A phenylalanine on a loop, flanked by a helix and a glycine-rich stretch, marks this site on a Staphylococcus bacterial toxin 50 domain-containing protein. The binder is a nanobody. Every structure and binding effect here is computed by a model rather than measured.

Target sequence, possibly a single domain: MKGKQTPSYTLLKNDELNKMLNQKFGTGRLIIENERKWKNKEIINFGQIIGKYYIDGKFIETKWGTVHYSKTGSHIIPNGKEGK

Starting nanobody: QVQLVESGGGLVQPGGSLRLSCAASGSIFSLSIMGWYRQAPGKQRELVAHIFSNGNTYYADSVKGRFTISRDNAKNTVYLQMNSLKPEDTAVYYCNEKTFRGPGGGSGGRRLYESWGQGTQVTVSS

Computed backbone of the complex, before any changes:
């Protein structure tokens, strides 16, 4: 098996992603563990294609991404609708 | 760099109300979240409410309809209005701020900075 990770990737440059995040911050669904701890992740519908995700052997374009808010650098992982 | 000072805790009877305040010092950035957490003795700290810099809010199911988070941007202060208090609301309440700022680079590029207040005690008891 070549590569050990599911290969979601973005189609947009960092400046474009940052601009969209500035507009969409706080509009999505928070990932909260057991009603107690926000996991510093937010699932956002960005309203335009931001990348592709891999499912069932195919790369599929998506408007959805999970924002990982991180002390070392926040990033966006494209995924299916509503985080799937 | 942000200092958070909570106030407004106290002893109150069941069914009563309290208003908690959290004054923030320092710079507030466009990408920020202010929030309240609580911790009862012997329990894990739990999220009560968040307010995003754009005004969007989140509430834990246990407090929905009873608690309201709000923000006064001119005073750089966040509030938690707690109505219909129950003994199970007894806890130390902590103010929290998360900001997303810093150098560009990488996907997203912004870094998370987090600050906590010292806590204010809320006791609901007859």
């Amino acid at each position: 098996m070549k590569g050990k990770q599911t290969p979601s990737y973005t189609l947009l440059k960092n400046d474009e992603l940052n601009k969209m995040l500035n507009q969409k911050f706080g509009t999505g669904r928070l990932i909260i563990e057991n009603e107690r701890k926000w996991k510093n992740k937010e699932i956002i519908n960005f309203g335009q294609i931001i990348g592709k995700y891999y499912i069932d052997g195919k790369f599929i374009e998506t408007k959805w991404g999970t924002v990982h808010y991180s002390k070392t650098g926040s990033h966006i992982i494209p995924n299916g609708k509503e985080g799937k | 760099q942000v200092q958070l000072v909570e106030s407004g805790g106290g002893l109150v009877q069941p069914g009563g109300s309290l208003r908690l305040s959290c004054a923030a010092s320092g710079s507030i950035f466009s990408l920020s979240i202010m929030g309240w957490y609580r911790q009862a003795p012997g329990k894990q700290r739990e999220l009560v409410a968040h307010i995003f810099s754009n005004g969007n809010t989140y509430y834990a199911d246990s407090v929905k309809g009873r608690f309201t988070i709000s923000r006064d941007n001119a005073k750089n202060t966040v509030y938690l209005q707690m109505n219909s208090l129950k003994p199970e609301d007894t806890a130390v309440y902590y103010c929290n701020e998360k900001t997303f700022r810093g150098p560009g680079g990488g996907s997203g590029g912004r870094r998370l900075y987090e600050s906590w207040g010292q806590g204010t005690q809320v006791t609901v008891s007859s």

Numbering is sequential along each chain, not an antibody scheme. Edits always refer to the binder, and each variant is compared with the baseline, the best design so far. Initially, the binder's three binding loops, CDR1, CDR2 and CDR3, surround that phenylalanine, target F25, and CDR3 also runs along target residues 69 to 74.

## Variant 1

Q: Do N56->T, F100->N and G108->N bring a predicted gain in affinity?

A: No, predicted affinity falls. In the baseline, N56 in CDR2 hydrogen-bonds to the target's G26 backbone, F100 in CDR3 packs against target F25 and Y69, and G108 makes little contact. The variant has no reliable pose, but polar asparagine plausibly suits those aromatic rings poorly.

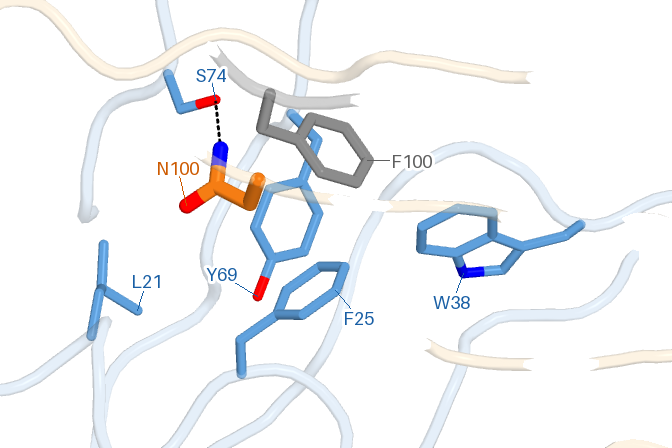
F100->N near target F25 and Y69, with the old side chain gray, the new one orange and target residues blue. Each close-up shows one of several predicted models, with close polar atoms joined by dashes; the discussion ignores those that don't recur across predictions.

## Variant 2

Q: What's the predicted binding outcome of N54->Y, G108->Y and L112->Y?

A: A reduction. N54 in CDR2 ordinarily hydrogen-bonds to the target's F25 backbone, while L112 in CDR3 rests on target Y69 and S70. Three bulky tyrosines may crowd the interface, though the model cannot place this variant with confidence.

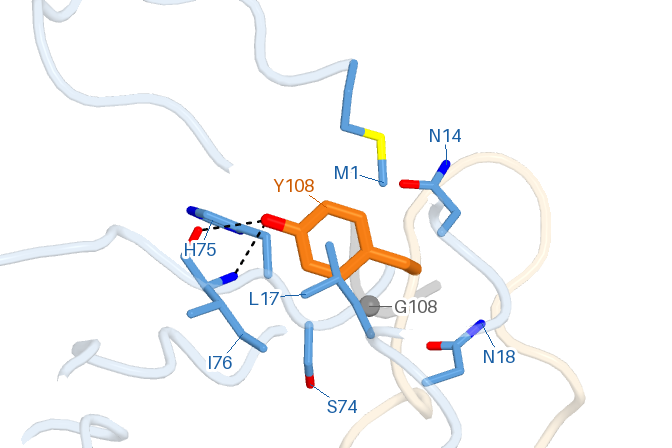
G108->Y near target N14, N18 and S74.

## Variant 3

Q: Do N56->Y, F100->V and L112->I make the modelled association less stable?

A: Yes, it becomes less stable. Valine shortens the side chain facing target F25 and Y69, isoleucine reshapes another contact with Y69, and tyrosine replaces the amide bonded to target G26. No dependable pose shows which matters.

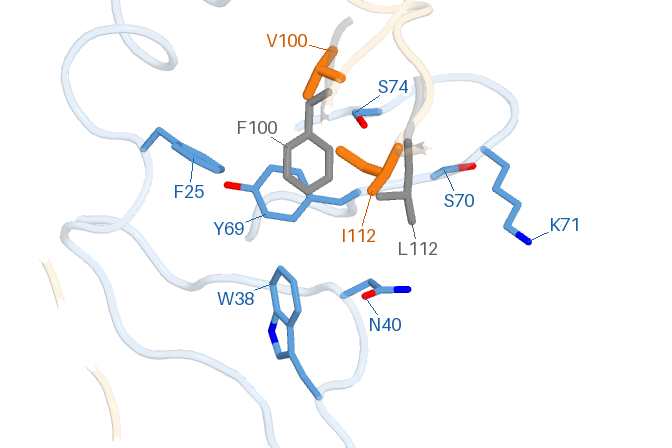
L112->I and F100->V, overlaid on the earlier design's pose, near target F25, Y69 and S70.

## Variant 4

Q: Any predicted binding penalty from F52->Y?

A: Yes, a large one. F52 in CDR2 packs against target F25, G26 and L30. The added hydroxyl may lack room or a partner in this particular background, but the variant's placement is too uncertain to tell.

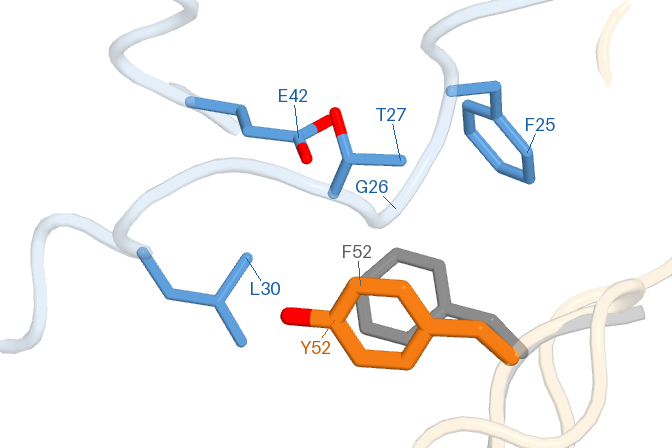
F52->Y, overlaid on the earlier design's pose, near target F25, G26 and L30.

## Variant 5

Q: Do I33->S, N56->T and R111->I hurt or help predicted binding?

A: They hurt badly. I33 in CDR1 lies against target F25 and W38, and R111 in CDR3 against target K71. Small, polar serine probably covers the rings less well, although no trustworthy pose emerges.

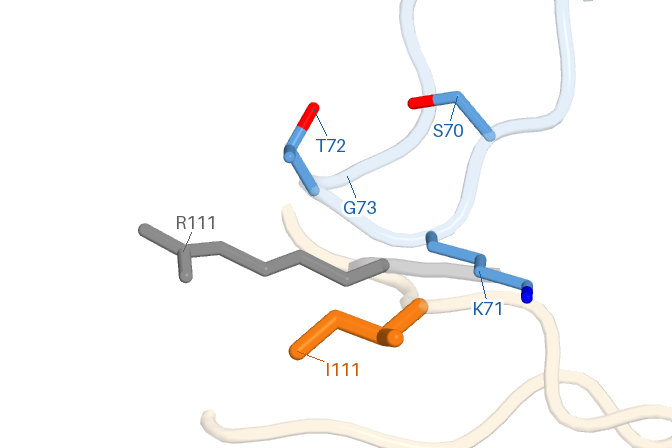
R111->I near target S70, K71 and T72.

## Variant 6

Q: Do S53->L, F100->I and G108->Q raise predicted affinity?

A: Yes, it improves, and this variant becomes the baseline. I100 keeps target F25 and Y69 and adds L21, extending the nonpolar contact. Binder R110 also gains packing on target N18. L53 has no consistent contact and Q108 only grazes the target, yet credit cannot go to one edit alone.

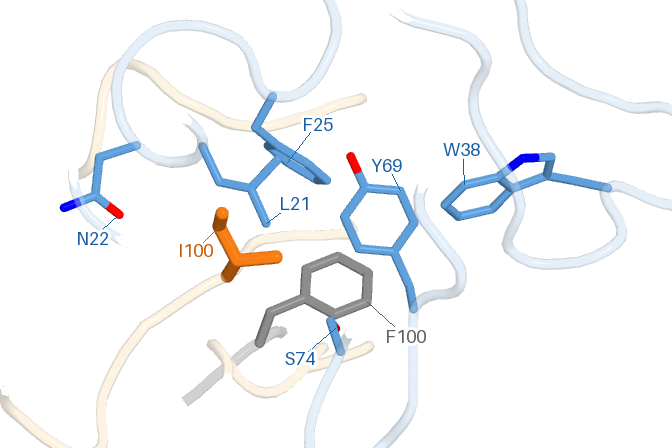
F100->I near target L21, F25 and Y69.

## Variant 7

Q: What do I33->S, F52->G and I100->K do to predicted binding?

A: They reduce it sharply. All three original side chains pack on the target surface around F25, G26 and L30. Shrinking two and charging the third probably dismantles that nonpolar contact, though the resulting pose is unreliable.

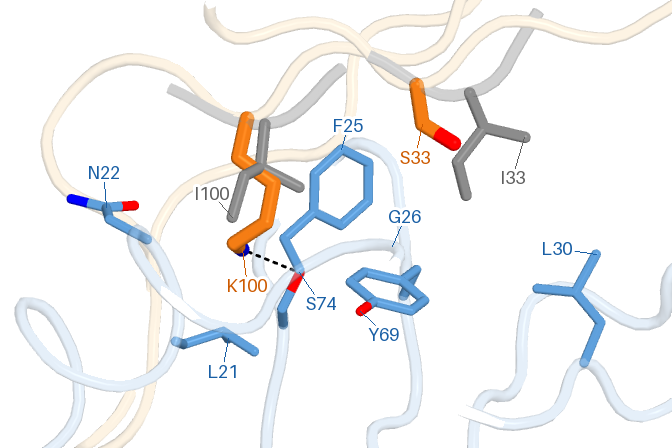
I100->K and I33->S near target L21, F25 and L30.

## Variant 8

Q: Are I33->Y, F52->W and G106->R expected to destabilize the complex?

A: Yes, greatly. I33 and F52 both touch target G26, so enlarging them together may overfill the space. G106 in CDR3 only brushes target N14 and D15. The model settles on no convincing arrangement.

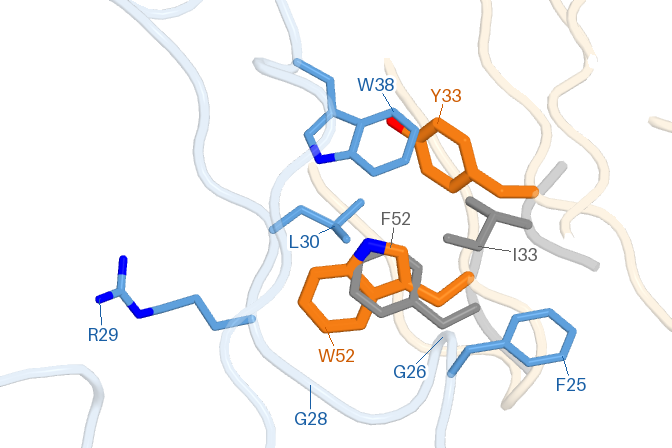
F52->W and I33->Y near target F25, G26 and L30.

## Variant 9

Q: Is there a predicted penalty from the CDR3 edits T99->L, S107->G and L112->S?

A: Yes, a heavy one. L112's packing on target W38, N40, Y69 and S70 disappears, along with its backbone hydrogen bond to S70. None of the new residues holds a lasting contact. The binder shifts, and its R110 loses target N18 and N22. New backbone bonds from binder R101 to target S74 apparently cannot compensate.

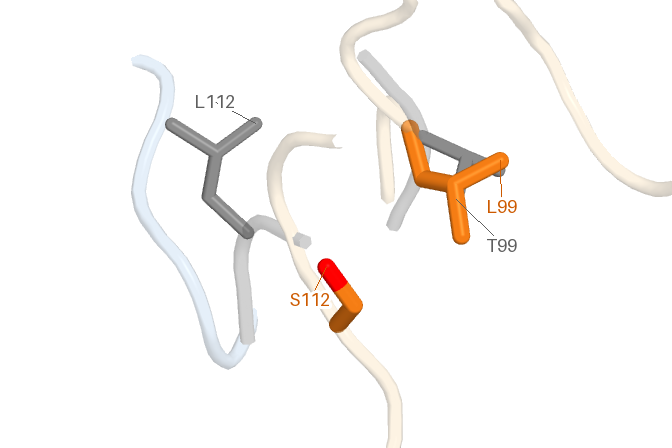
L112->S and T99->L, with the old binder overlaid on the new pose and no target residue near enough to draw.

## Variant 10

Q: Does K98->V hurt or help binding in the model?

A: It helps, and joins the baseline. Both side chains at this CDR3 position pack on target W38, so the contacts alone don't explain the gain. Valine may offer the ring a nonpolar partner without the cost of partly burying a charge.

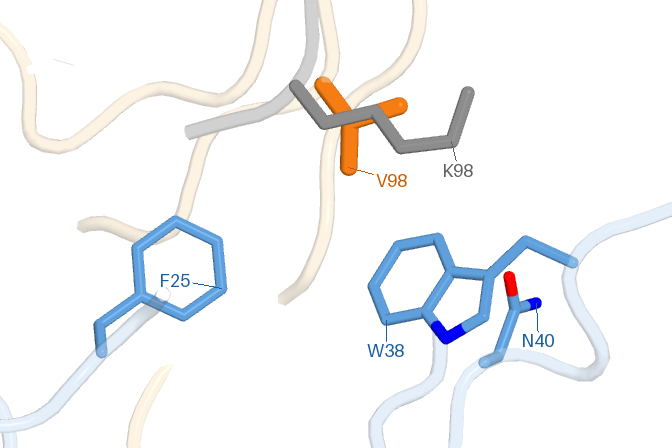
K98->V near target F25, W38 and N40.

## Variant 11

Q: Do I100->F, Q108->F and R110->V increase predicted affinity?

A: No, it drops steeply. In this baseline, Q108 hydrogen-bonds to the target's S74 backbone and R110 to target N22. Phenylalanine and valine side chains cannot make such bonds, a plausible cause, though there is no credible pose to check.

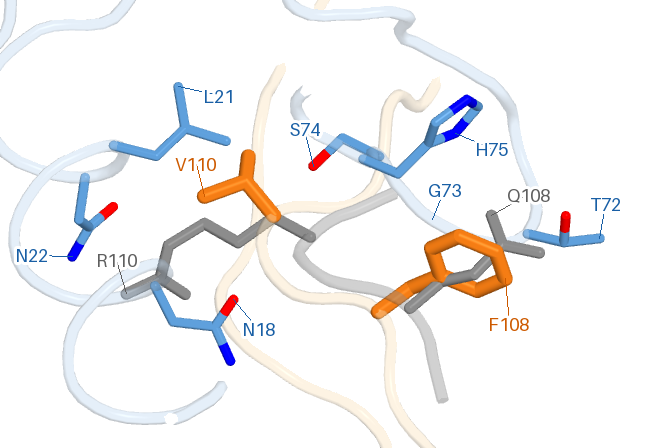
R110->V and Q108->F near target N18, N22 and S74.

## Variant 12

Q: What's the computed binding outcome of F52->Y, I100->F and L112->A?

A: An improvement, giving a new baseline. The binder shifts, and Y52 adds packing on target G28 and R29 plus a hydrogen bond to the L30 backbone. F100 trades target L21 for G26, and binder L53 now reaches target F25. A112 packs less widely than leucine but keeps target Y69 and the backbone bond to S70.

F52->Y alone is strongly unfavorable in variant 4, so its value seems to depend on the surrounding edits, perhaps through the shifted pose.

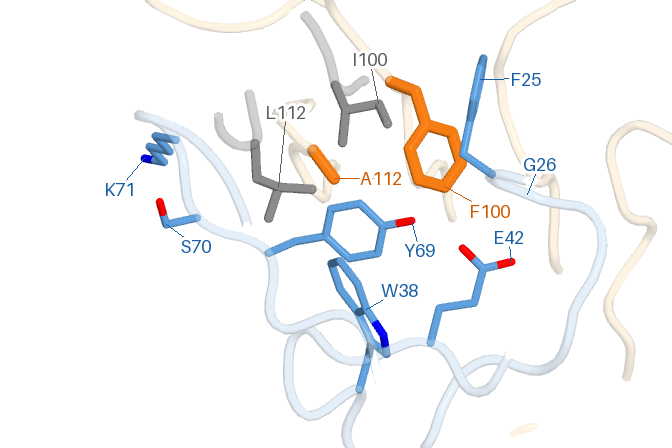
L112->A and I100->F near target F25, Y69 and S70.

## Variant 13

Q: Do Y52->D, Y58->K and F100->Y weaken the modelled association?

A: Yes, considerably. Aspartate gives up the ring that spans target G26 to L30, and lysine puts a positive charge where Y58 in CDR2 meets target R29. Lost packing and repulsion are both plausible, but the pose is undetermined.

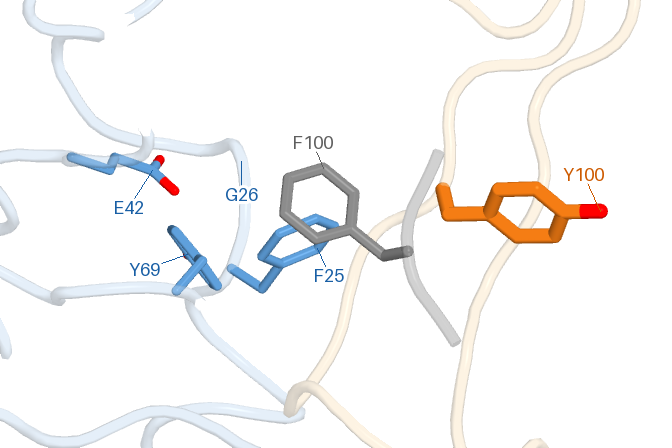
F100->Y near target F25, G26 and Y69.

## Variant 14

Q: Any expected binding cost from G109->T, R111->L and E114->K?

A: Yes, a large cost. In the baseline's CDR3, G109 makes only light contact, R111 packs on target K71 and T72, and E114 on target W38. Losing glycine's flexibility or reversing a charge could disturb the loop, but no firm pose is available to decide.

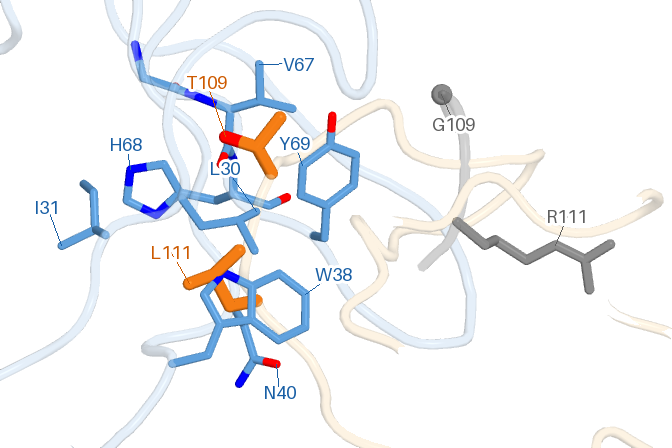
R111->L and G109->T, overlaid on the earlier design's pose, near target W38, H68 and Y69.

## Variant 15

Q: Are I33->V, L53->F and Y113->R predicted to hurt or help binding?

A: To hurt, and by a lot. V33 keeps target L30 but loses G26. F53 still packs on target F25 and G26, without leucine's backbone bond to G26. In CDR3, R113 loses tyrosine's packing and hydrogen bond at target K71, whose positive charge may repel it.

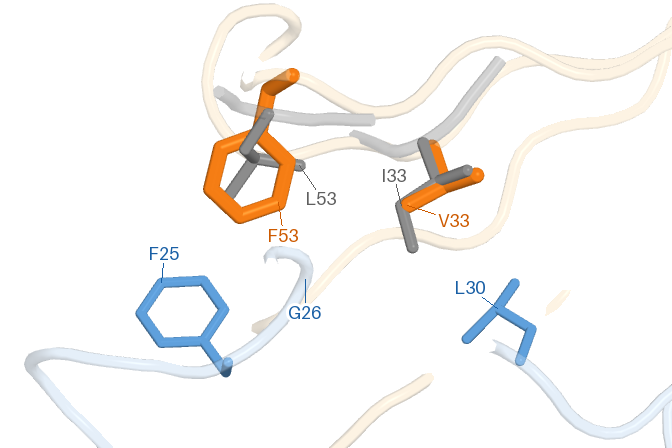
L53->F and I33->V near target F25, G26 and L30.

## Variant 16

Q: Do Y52->L, F100->Q and G109->S yield a predicted affinity gain?

A: No, a major loss. Leucine has no hydroxyl to offer the target's L30 backbone, and glutamine replaces a ring between target F25 and Y69. Both could contribute, although the model cannot position the variant reliably.

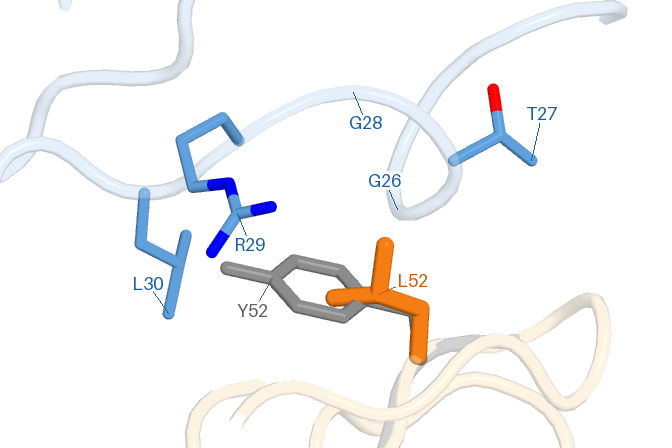
Y52->L, overlaid on the earlier design's pose, near target G26, R29 and L30.

## Variant 17

Q: How does predicted binding respond to Y58->E, F100->W and G104->D?

A: It decreases. E58 forms a salt bridge with target R29, and W100 adds target L21, S74 and a hydrogen bond to N22, while D104 finds no regular partner. However, binder A112 loses its backbone bond to target S70, and binder Y113 releases target K71. Those losses may outweigh the gains.

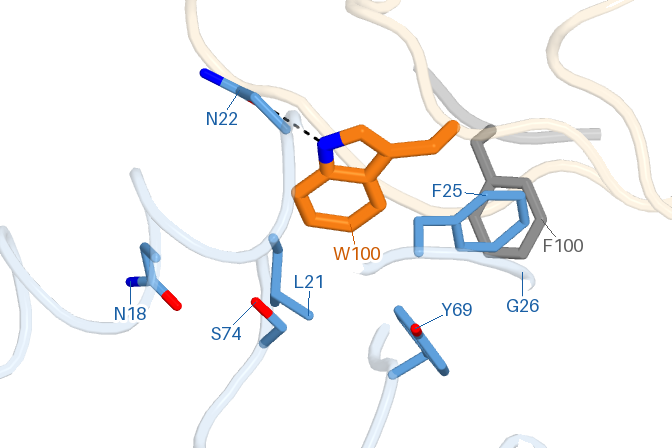
F100->W near target L21, N22, F25 and Y69.

## Variant 18

Q: Do V98->F, F100->E and R111->Y leave the computed complex less stable?

A: Yes, much less. F98 adds target F25 and Y69, and Y111 adds target G73, but E100 sets a negative charge against those same two rings, probably at a cost. Binder L31 also loses target F25, and the framework's contacts with target R36 rearrange.

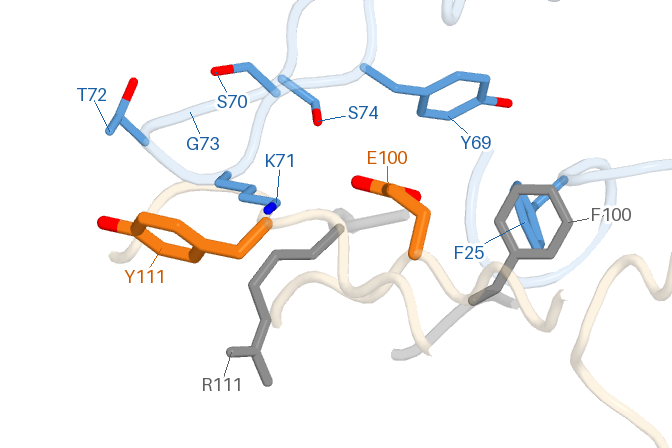
R111->Y and F100->E near target F25, Y69 and K71.

## What the target wants

The best design overall is variant 12, predicted to bind far better than the start, with a confidently modelled interface. It carries F52->Y, S53->L, K98->V, G108->Q and L112->A, with position 100 back at phenylalanine.

Final nanobody: QVQLVESGGGLVQPGGSLRLSCAASGSIFSLSIMGWYRQAPGKQRELVAHIYLNGNTYYADSVKGRFTISRDNAKNTVYLQMNSLKPEDTAVYYCNEVTFRGPGGGSQGRRAYESWGQGTQVTVSS

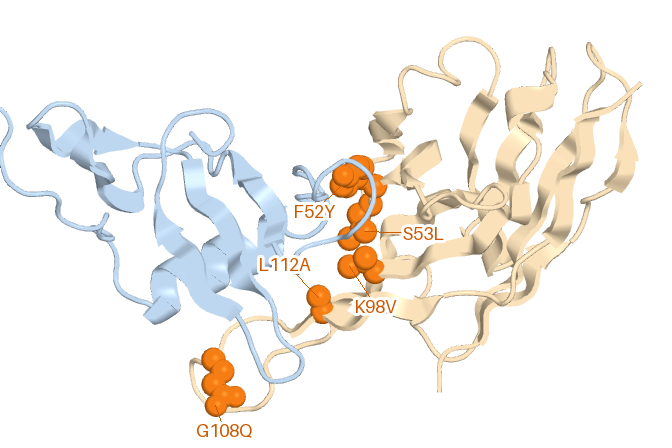
The whole final complex, with the target pale blue, the binder pale orange and side chains that differ from the start as orange spheres.

The predictions favor nonpolar cover for the target's aromatic residues: binder L31 and L53 on F25, phenylalanine or isoleucine at 100 against F25 and Y69, and valine over lysine at 98 against W38. Along target G26 to L30, they favor binder I33 and a ring at 52, with tyrosine suiting the final background but not the starting one.

They also favor keeping CDR3's hydrogen bonds: binder Q108 to target S74, R110 to N22, Y113 to K71, and the backbone at 112 to S70, for which alanine suffices in the final design.

Polar or charged residues at 100, replacements for I33, and changes that detach CDR3 all accompany weaker predicted binding and are best avoided. Most of these come in groups of edits, so the individual preferences remain inferences.